Biochemist: The target is the translationally-controlled tumor protein homolog from Aspergillus: MIIYTDIVSGDEVLSDTFKIQEDSDSKLLWTCDCRKYLKKKNEDFELEGANPSAEGGDDDAGGEGEAVMVHDIEDQFRLVWLKTEEGMKPSKDAFKSHLKNYMKKVLARLTETGASKETIDEFKAGAPAAVKKILGNYDNYDVLMGQSMDGDAMHILIDFREDGVTPFATLWKHGLQEVKV

The starting design is a 70-residue minibinder: NEKEEEINQLERRLRKLILRFENLMEILIELIAEGDPDNRRVIEELIRELIELIKRIISVIEELEELESQ

Folding the sequences together gives this model.
């Protein structure tokens, strides 16, 4: 089993249990189909001791929970929705600023870890077109972050396939590092 | 040709938004019909998402009308 970690934050964000595909327009982007499902919450905000099994992480907790709708990638890697105080995703301008900074950080990490010249050249050559594609599609995206909520790390983008039913995630290939487990 | 490509892209985006809206409406109707009180929060979130989708649909329609009037 291969886990993919974010090279900026170290967060686990993807695995080979998802069918990873290269984006049709860019070698810098990976996509994978996701599934949405209802998940019952096991936690509430009762006082300490009201549900000691839940505090201990025991699955034997008997508490009631409201259901939430989650994506499978979100649930598996504890990804977090990026929302402003108003509950909306970042503005396109804010996202553009993040992406500019993120691309610089990815390049720095590739250099620091000794990535091949071919890998670095691929990233540099493909970046303008990939960024243009992502920014042009931004209205369709919802934005997830890794568990650590590192604002400088990868923003994982959720869109829907042309059928309007199948969600899919887009991730930056060069922002991921393989960890065999 | 450039204008025609932009119109085609907007029409594809509009179609996708409408399909998303239809799918979410189906899910919402099924959850309401179940009547499970544990679904109250997810029902509220779906309604907010549907409202946002309508806003996006209207925005695309307005953009198409502007392009077609040129």
């Amino acid at each position: 089993m291969i886990i993919y970690t974010d090279i900026v934050s170290g967060d686990e964000v993807l695995s080979d249990t998802f069918k990873i595909q290269e984006d049709s327009d860019s070698k810098l982007l990976w996509t994978c189909d996701c599934r949405k499902y209802l998940k019952k919450k096991n936690e509430d905000f009762e006082l300490e001791g009201a549900n000691p099994s839940a505090e201990g992480g025991d699955d034997d907790a008997g508490g009631e929970g409201e259901a939430v709708m989650v994506h499978d990638i979100e649930d598996q890697f504890r990804l977090v929705w990026l929302k402003t105080e108003e509950g909306m995703k970042p503005s396109k301008d804010a996202f553009k600023s993040h992406l500019k900074n993120y691309m610089k950080k990815v390049l720095a990490r590739l250099t620091e870890t000794g990535a091949s010249k071919e890998t670095i050249d691929e990233f540099k050559a493909g970046a303008p077109a990939a960024v243009k594609k992502i920014l042009g599609n931004y209205d369709n995206y919802d934005v997830l972050m890794g568990q650590s909520m590192d604002g400088d790390a990868m923003h994982i983008l959720i869109d829907f396939r042309e059928d309007g039913v199948t969600p899919f995630a887009t991730l930056w290939k060069h922002g991921l590092q393989e960890v065999k487990v | 040709n450039e204008k025609e490509e932009e119109i085609n892209q907007l029409e594809r985006r509009l179609r996708k938004l409408i399909l998303r809206f239809e799918n979410l409406m189906e899910i919402l109707i099924e959850l309401i019909a179940e009547g499970d009180p544990d679904n109250r929060r997810v029902i509220e979130e779906l309604i907010r998402e549907l409202i946002e989708l309508i806003k996006r649909i209207i925005s695309v329609i307005e953009e198409l009308e502007e392009l077609e009037s040129q």

How does it sit?

Structural biologist: Every structure and binding outcome here is computed, with nothing measured. The binder uses two helices. On the first, Arg13 and Lys16 form salt bridges with the target's Asp139 and Asp159, while Leu19, Arg20 and Asn23 lie along the target's stretch from Phe160 to Val165. On the second, Asp38 pairs with target Lys40, and Val42 rests against target Leu38 and Met69.

Biochemist: Round one makes the binder swaps K16N, I27M and R56L. Lys16 bridges to target Asp159, Ile27 grazes Met69, and Arg56 hydrogen-bonds to the Asp139 backbone. Is this variant predicted to bind worse?

Structural biologist: Yes, worse. The pose shifts, Asn16 bonds to the target's Arg161 backbone, Met27 still grazes Met69, and Leu56 only brushes Asp139 and Asn140. Losing polar anchors on both helices may explain it.

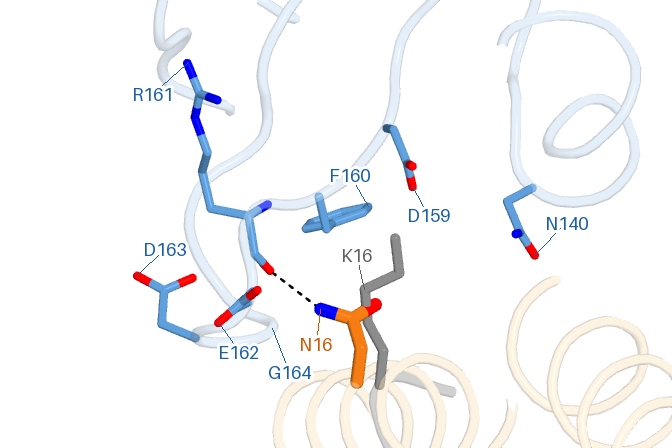
K16N near target Asp159, Phe160 and Arg161, with the old side chain gray, the new one orange and target residues blue. Here and below, any dashes link polar atoms that lie close in one sampled model; the discussion ignores those that don't recur across predictions.

Biochemist: Next come L19Y and R41E. Leu19 rests on target Asp163, and Arg41 sits near the target's like-charged Lys41. Do they do anything to predicted binding?

Structural biologist: Yes, they weaken it. Tyr19 stays on Asp163. Glu41 gains a salt bridge to Lys41 and a backbone hydrogen bond to target Glu66, but also approaches Glu66's negative charge, perhaps trading one repulsion for another.

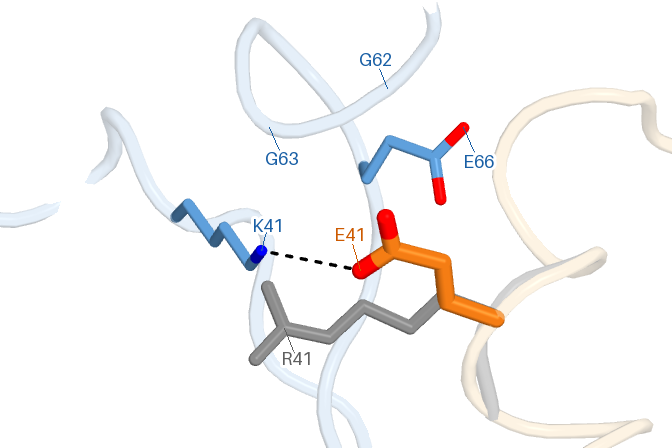
R41E with target Lys41 and Glu66.

Biochemist: Consider R20N with D36N. Arg20 lies against target Phe160 and Gly164, and Asp36, in the binder's loop, has no steady partner. Do these reduce modelled affinity?

Structural biologist: No, it seems steady, and the starting design remains the current lead. Asn20 covers the same residues, so arginine's charge looks dispensable there, and Asn36 stays unpaired. Lys16 gains packing on target Phe160 and Arg161, while Arg13 loses its bridge to Asp139.

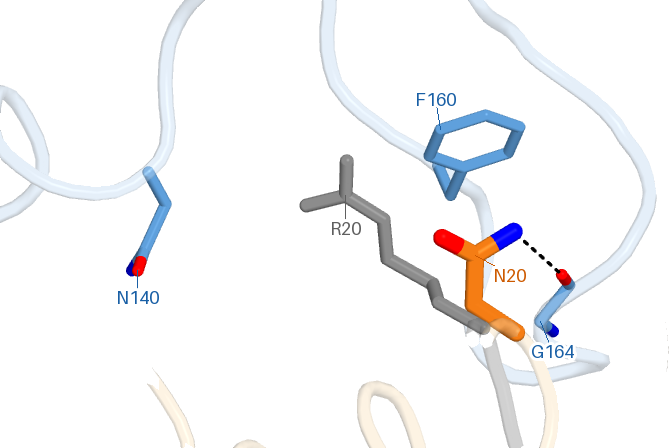
R20N with target Asn140, Phe160 and Gly164.

Biochemist: Now R20Y, N23Y and D38E. Arg20 meets target Phe160 and Gly164, Asn23 meets Val165, and Asp38 meets Lys40, Gly65 and Ala67. Is the variant expected to outperform the current lead?

Structural biologist: No, it underperforms badly, with no reliable placement on the target. Two tyrosines might crowd the target's loop, but there are no contacts to confirm that.

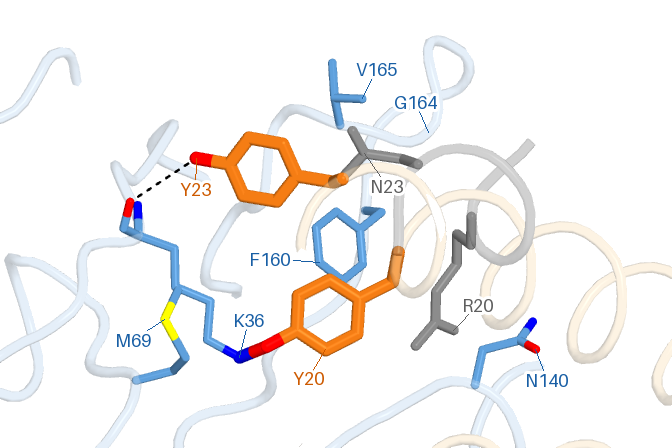
R20Y and N23Y with target Phe160, Gly164 and Val165.

Biochemist: Take K16M, R20H and D38N. Lys16 and Asp38 bridge to target Asp159 and Lys40, and Arg20 touches Phe160 and Gly164. Which direction does predicted binding move?

Structural biologist: Upward, so this becomes the current lead. Met16 nestles against target Phe160, Glu162 and Gly164, His20 adds a hydrogen bond to the Gly164 backbone, and Asn38 keeps a backbone bond to Ala67. Arg13 and Arg56 leave Asp139, with Arg13 now bridging to Asp159, and Glu49 pairs with target Lys36. Methionine plausibly suits the phenylalanine while arginine takes over the acid, though no single swap can claim the gain.

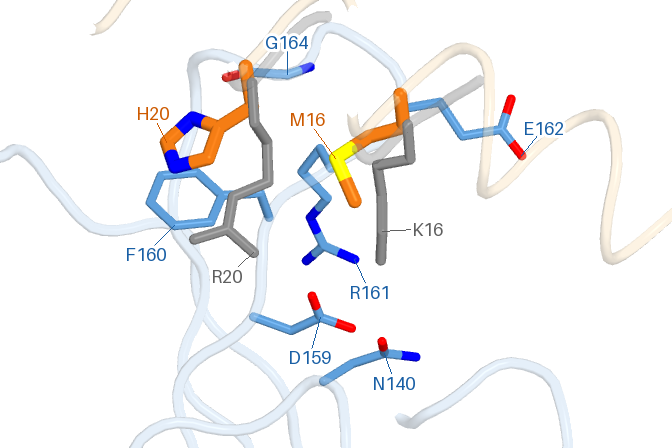
K16M and R20H with target Asp159, Phe160, Glu162 and Gly164.

Biochemist: Then H20N, N38S and E49D. His20 bonds to target Gly164, Asn38 to Ala67, and Glu49 to Lys36. True or false: these cost some predicted binding.

Structural biologist: True, binding is lost. Ser38 keeps the backbone link, but Asn20 packs without the hydrogen bond and Asp49 loses its partner. The shorter side chains probably lack the reach.

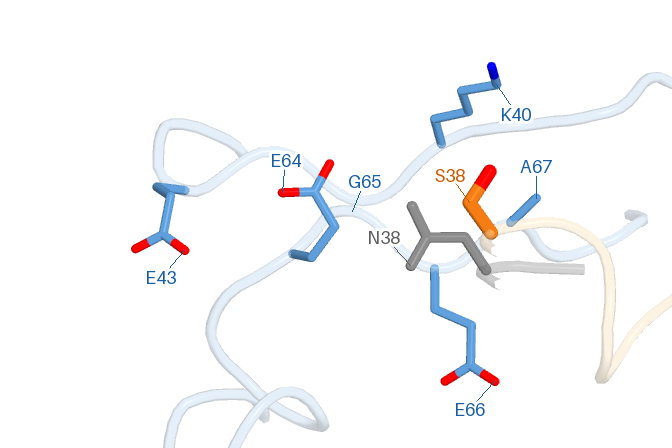
N38S with target Lys40, Gly65, Glu66 and Ala67.

Biochemist: What about R13E and N39Y? Arg13 touches target Asn140 and bridges to Asp159, while Asn39 skims Leu38 and Ala67. Will the modelled binding be worse?

Structural biologist: Yes, worse. Tyr39 packs more fully on Leu38 and Ala67, and Glu13 hydrogen-bonds to Asn140, but the salt bridge is gone. An acid is presumably a poor neighbor for Asp159.

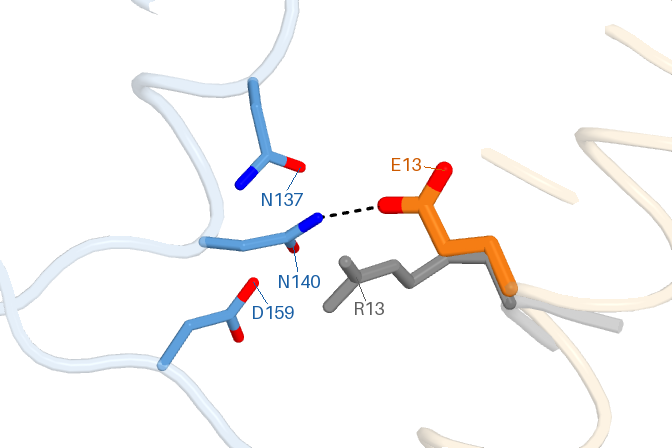
R13E with target Asn137, Asn140 and Asp159.

Biochemist: The next round pairs N23H with E52P. Asn23 lies on target Val165, and Glu52 has no lasting target contact. Is there any effect on computed binding?

Structural biologist: Yes, it strengthens, and both swaps join the current lead. His23 still lies on Val165, perhaps covering it better with its ring. Pro52 makes no steady contact, and proline usually strains a helix. The contacts don't really explain this gain.

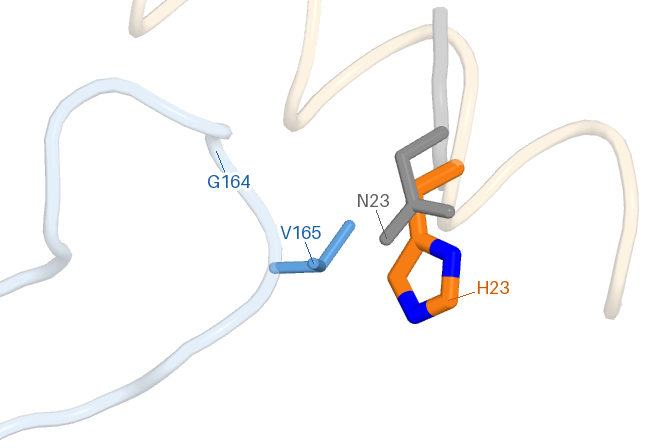
N23H with target Gly164 and Val165.

Biochemist: Now R13Q and H20N, where Arg13 holds target Asp159 and His20 bonds to the Gly164 backbone. Does predicted affinity fall?

Structural biologist: Yes, steeply, and the binder finds no convincing pose. Asn20 is tolerated in the starting design, but here it replaces a hydrogen-bonding histidine just as position 13 loses its charge, possibly loosening the helix at both sites.

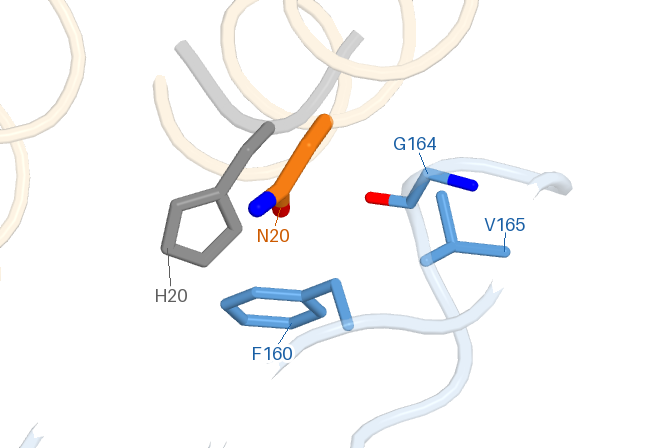
H20N with target Phe160, Gly164 and Val165.

Biochemist: Next are L31M, D36N and R41G. In the current lead, Leu31 brushes target Leu38, Asp36 bridges to Lys40, and Arg41 bridges to Glu66. Does this variant come out ahead in predicted binding?

Structural biologist: No, far behind. Met31 and Asn36 have no steady partners, Gly41 scarcely reaches Glu66 and Ala67, and Asn38 loses its hydrogen bond to target Gly65. The lost charge pairs are likely causes, and glycine may also soften the helix.

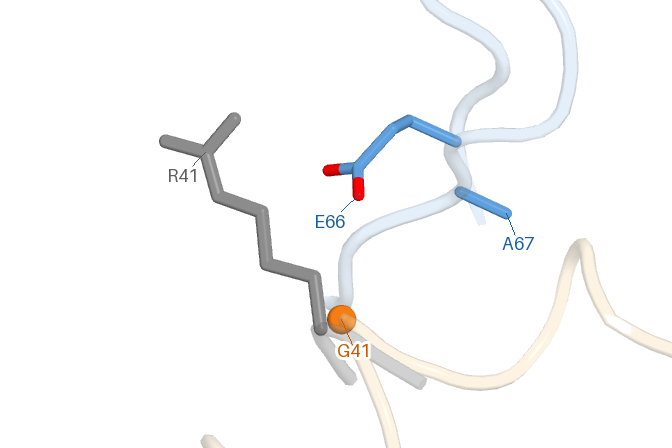
R41G with target Glu66 and Ala67.

Biochemist: With R13I and M16V, we replace the arginine on target Asn140 and Asp159 and the methionine on Phe160, Glu162 and Gly164. Which way does modelled binding go?

Structural biologist: Sharply downward. Ile13 holds no steady contact, and Val16 keeps only Glu162. These shorter, branched side chains seem unable to span the gap, and isoleucine offers Asp159 no charge.

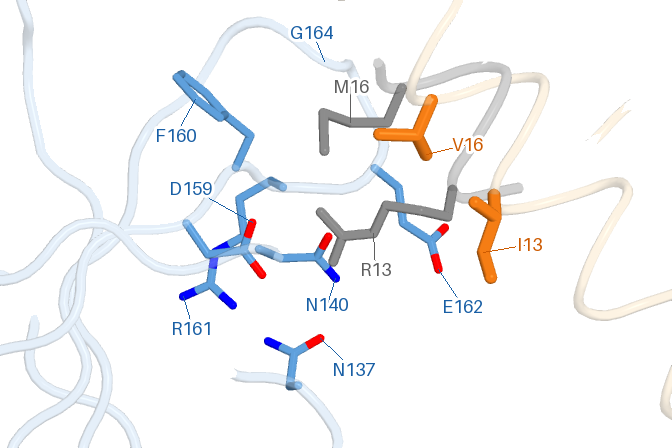
M16V and R13I with target Asn140, Asp159, Phe160, Glu162 and Gly164.

Biochemist: Consider L19F and H23F, at the residues resting on target Asp163 and Val165. True or false: the binder is expected to give up some binding.

Structural biologist: True, a great deal. Both phenylalanines keep those partners, yet Met16 loses target Phe160, Asp36 loses Lys40, and Asn38 loses its bond to Gly65. The added bulk may nudge the whole binder out of register.

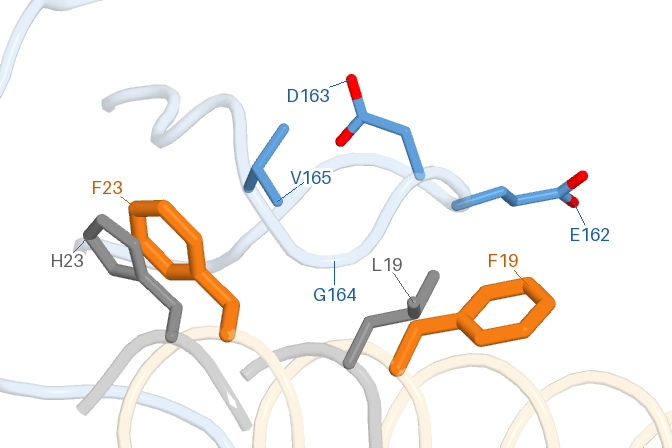
L19F and H23F with target Asp163 and Val165.

Biochemist: Then L31F and R41K. Leu31 lightly touches target Leu38, and Arg41 pairs with Glu66. Is binding predicted to suffer?

Structural biologist: Yes, severely. Phe31 packs on Leu38 and Lys41 retains the Glu66 bridge, but Asp36 parts from target Lys40 and Asn38 from Gly65. Either swap might disturb the seating around the binder's loop.

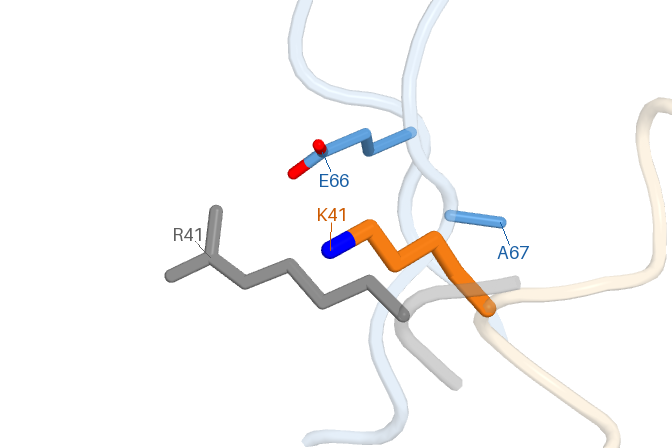
R41K with target Glu66 and Ala67.

Biochemist: Now M16Y, L19Y and E45F. Met16 sits against target Phe160, Glu162 and Gly164, Leu19 against Asp163, and Glu45 just reaches Met69. Do they change computed binding at all?

Structural biologist: Yes, they weaken it greatly, leaving no trustworthy pose. Three new rings may be too bulky. Every variant with an aromatic at 19 fares worse, although that swap never comes alone.

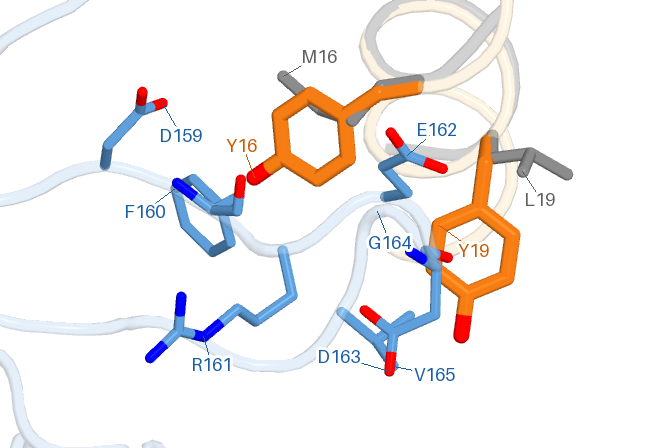
M16Y and L19Y laid onto the earlier design's pose, with target Phe160, Glu162, Asp163 and Gly164.

Biochemist: Take R12Q, R13M and E34Q. Arg12 and Glu34 graze target Glu162 and Lys40 respectively, and Arg13 bridges to Asp159. Do these lower the expected affinity?

Structural biologist: Yes, by a lot. Gln12 still grazes Glu162, Gln34 loses touch, and Met13 merely brushes Asn140. Met16 also loses target Gly164, and Asp36 loses Lys40. Length without charge appears insufficient at 13.

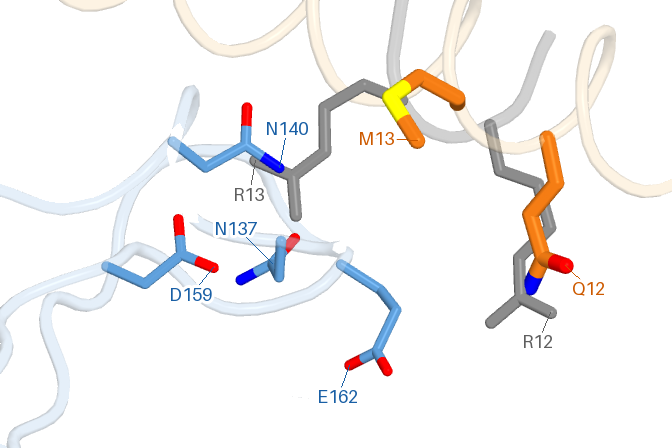
R13M and R12Q with target Asn140, Asp159 and Glu162.

Biochemist: What of R12E, R13F and D36E? Arg12 skims target Glu162, while Arg13 and Asp36 pair with Asp159 and Lys40. Does this beat the current lead in predicted binding?

Structural biologist: No, it falls far short, and its placement is uncertain. Removing two positive charges and adding an acid beside an acidic target loop is a plausible cause.

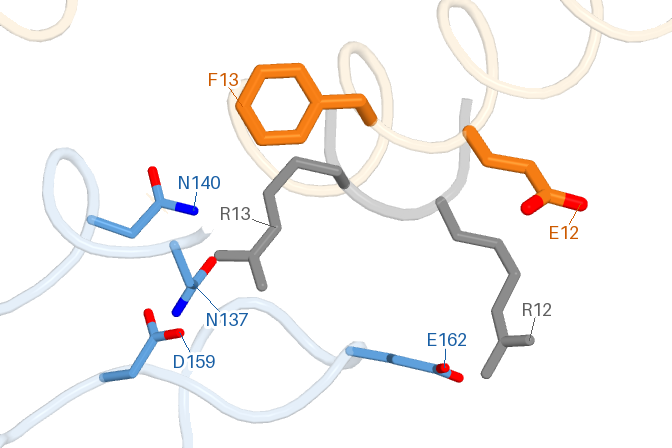
R13F and R12E with target Asn140, Asp159 and Glu162.

Biochemist: Next, R13Q, R41I and E49D, at residues that bridge to target Asp159, Glu66 and Lys36 respectively. In which direction does computed binding shift?

Structural biologist: Far downward. Gln13 hardly touches Asn140, Ile41 only packs on Glu66, and Asp49 is unpaired. Met16 slips off target Phe160 and Gly164 too, suggesting that the salt bridges help hold the packing in place.

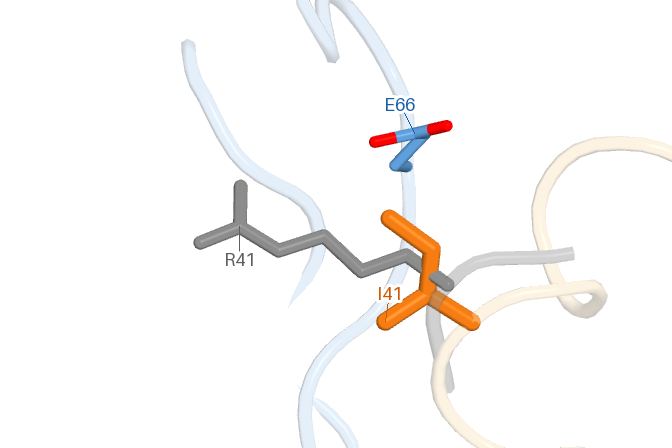
R41I with target Glu66.

Biochemist: Now R12Q, R13Y and D36S. Arg12 brushes target Glu162, Arg13 pairs with Asp159, and Asp36 with Lys40. True or false: predicted binding pays a price.

Structural biologist: True, a heavy one. Tyr13 packs on and hydrogen-bonds to Asn140, but Gln12 and Ser36 lack steady partners. Arg56 gains contact with target Asp139, while Glu49 nears the like-charged Asp142. The new contacts apparently cannot replace the lost charge pairs.

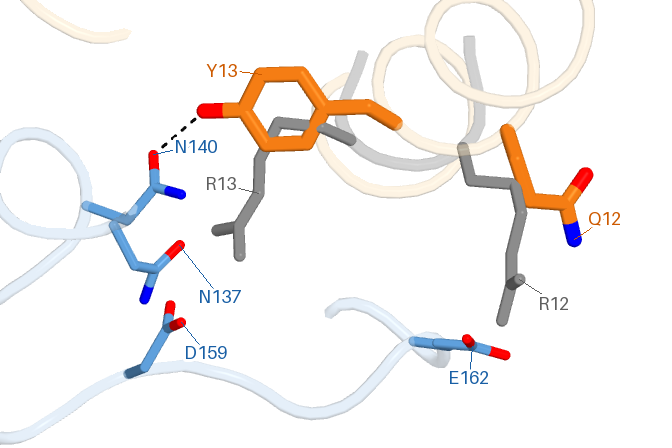
R13Y and R12Q with target Asn140, Asp159 and Glu162.

Biochemist: Which design is best overall?

Structural biologist: The round eight design, carrying K16M, R20H, N23H, D38N and E52P. It has a confidently modelled interface and is predicted to bind far better than the start. Its sequence is: NEKEEEINQLERRLRMLILHFEHLMEILIELIAEGDPNNRRVIEELIRELIPLIKRIISVIEELEELESQ

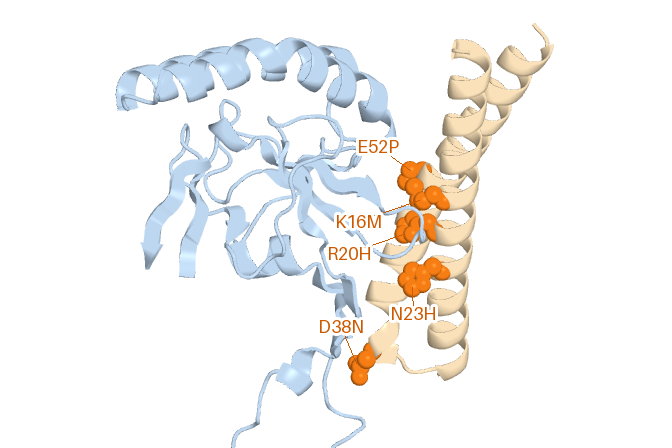
The whole final complex, target pale blue and binder pale orange, with side chains that differ from the start as orange spheres.

Biochemist: So what does this target want from a binder?

Structural biologist: The predictions favor close packing held in place by complementary charges. On the binder's first helix, that means arginine at 13 for target Asp159, flexible methionine at 16 against Phe160, leucine at 19 on Asp163, and histidines at 20 and 23 for the Gly164 backbone and Val165.

Further along, they favor Asp36, Arg41 and Glu49, opposite target Lys40, Glu66 and Lys36. Asn38 bonds to the target backbone at Gly65 and Ala67, Asn39 to Lys40, and Arg56 to Asn140, while Val42 supplies nonpolar packing on target Leu38, Val68 and Met69.

They disfavor replacing Arg13 or Arg41, shortening Met16 or Glu49, and putting phenylalanine or tyrosine along the target's Phe160 to Val165 stretch. Since the swaps always come in groups, each preference is an inference from combined changes.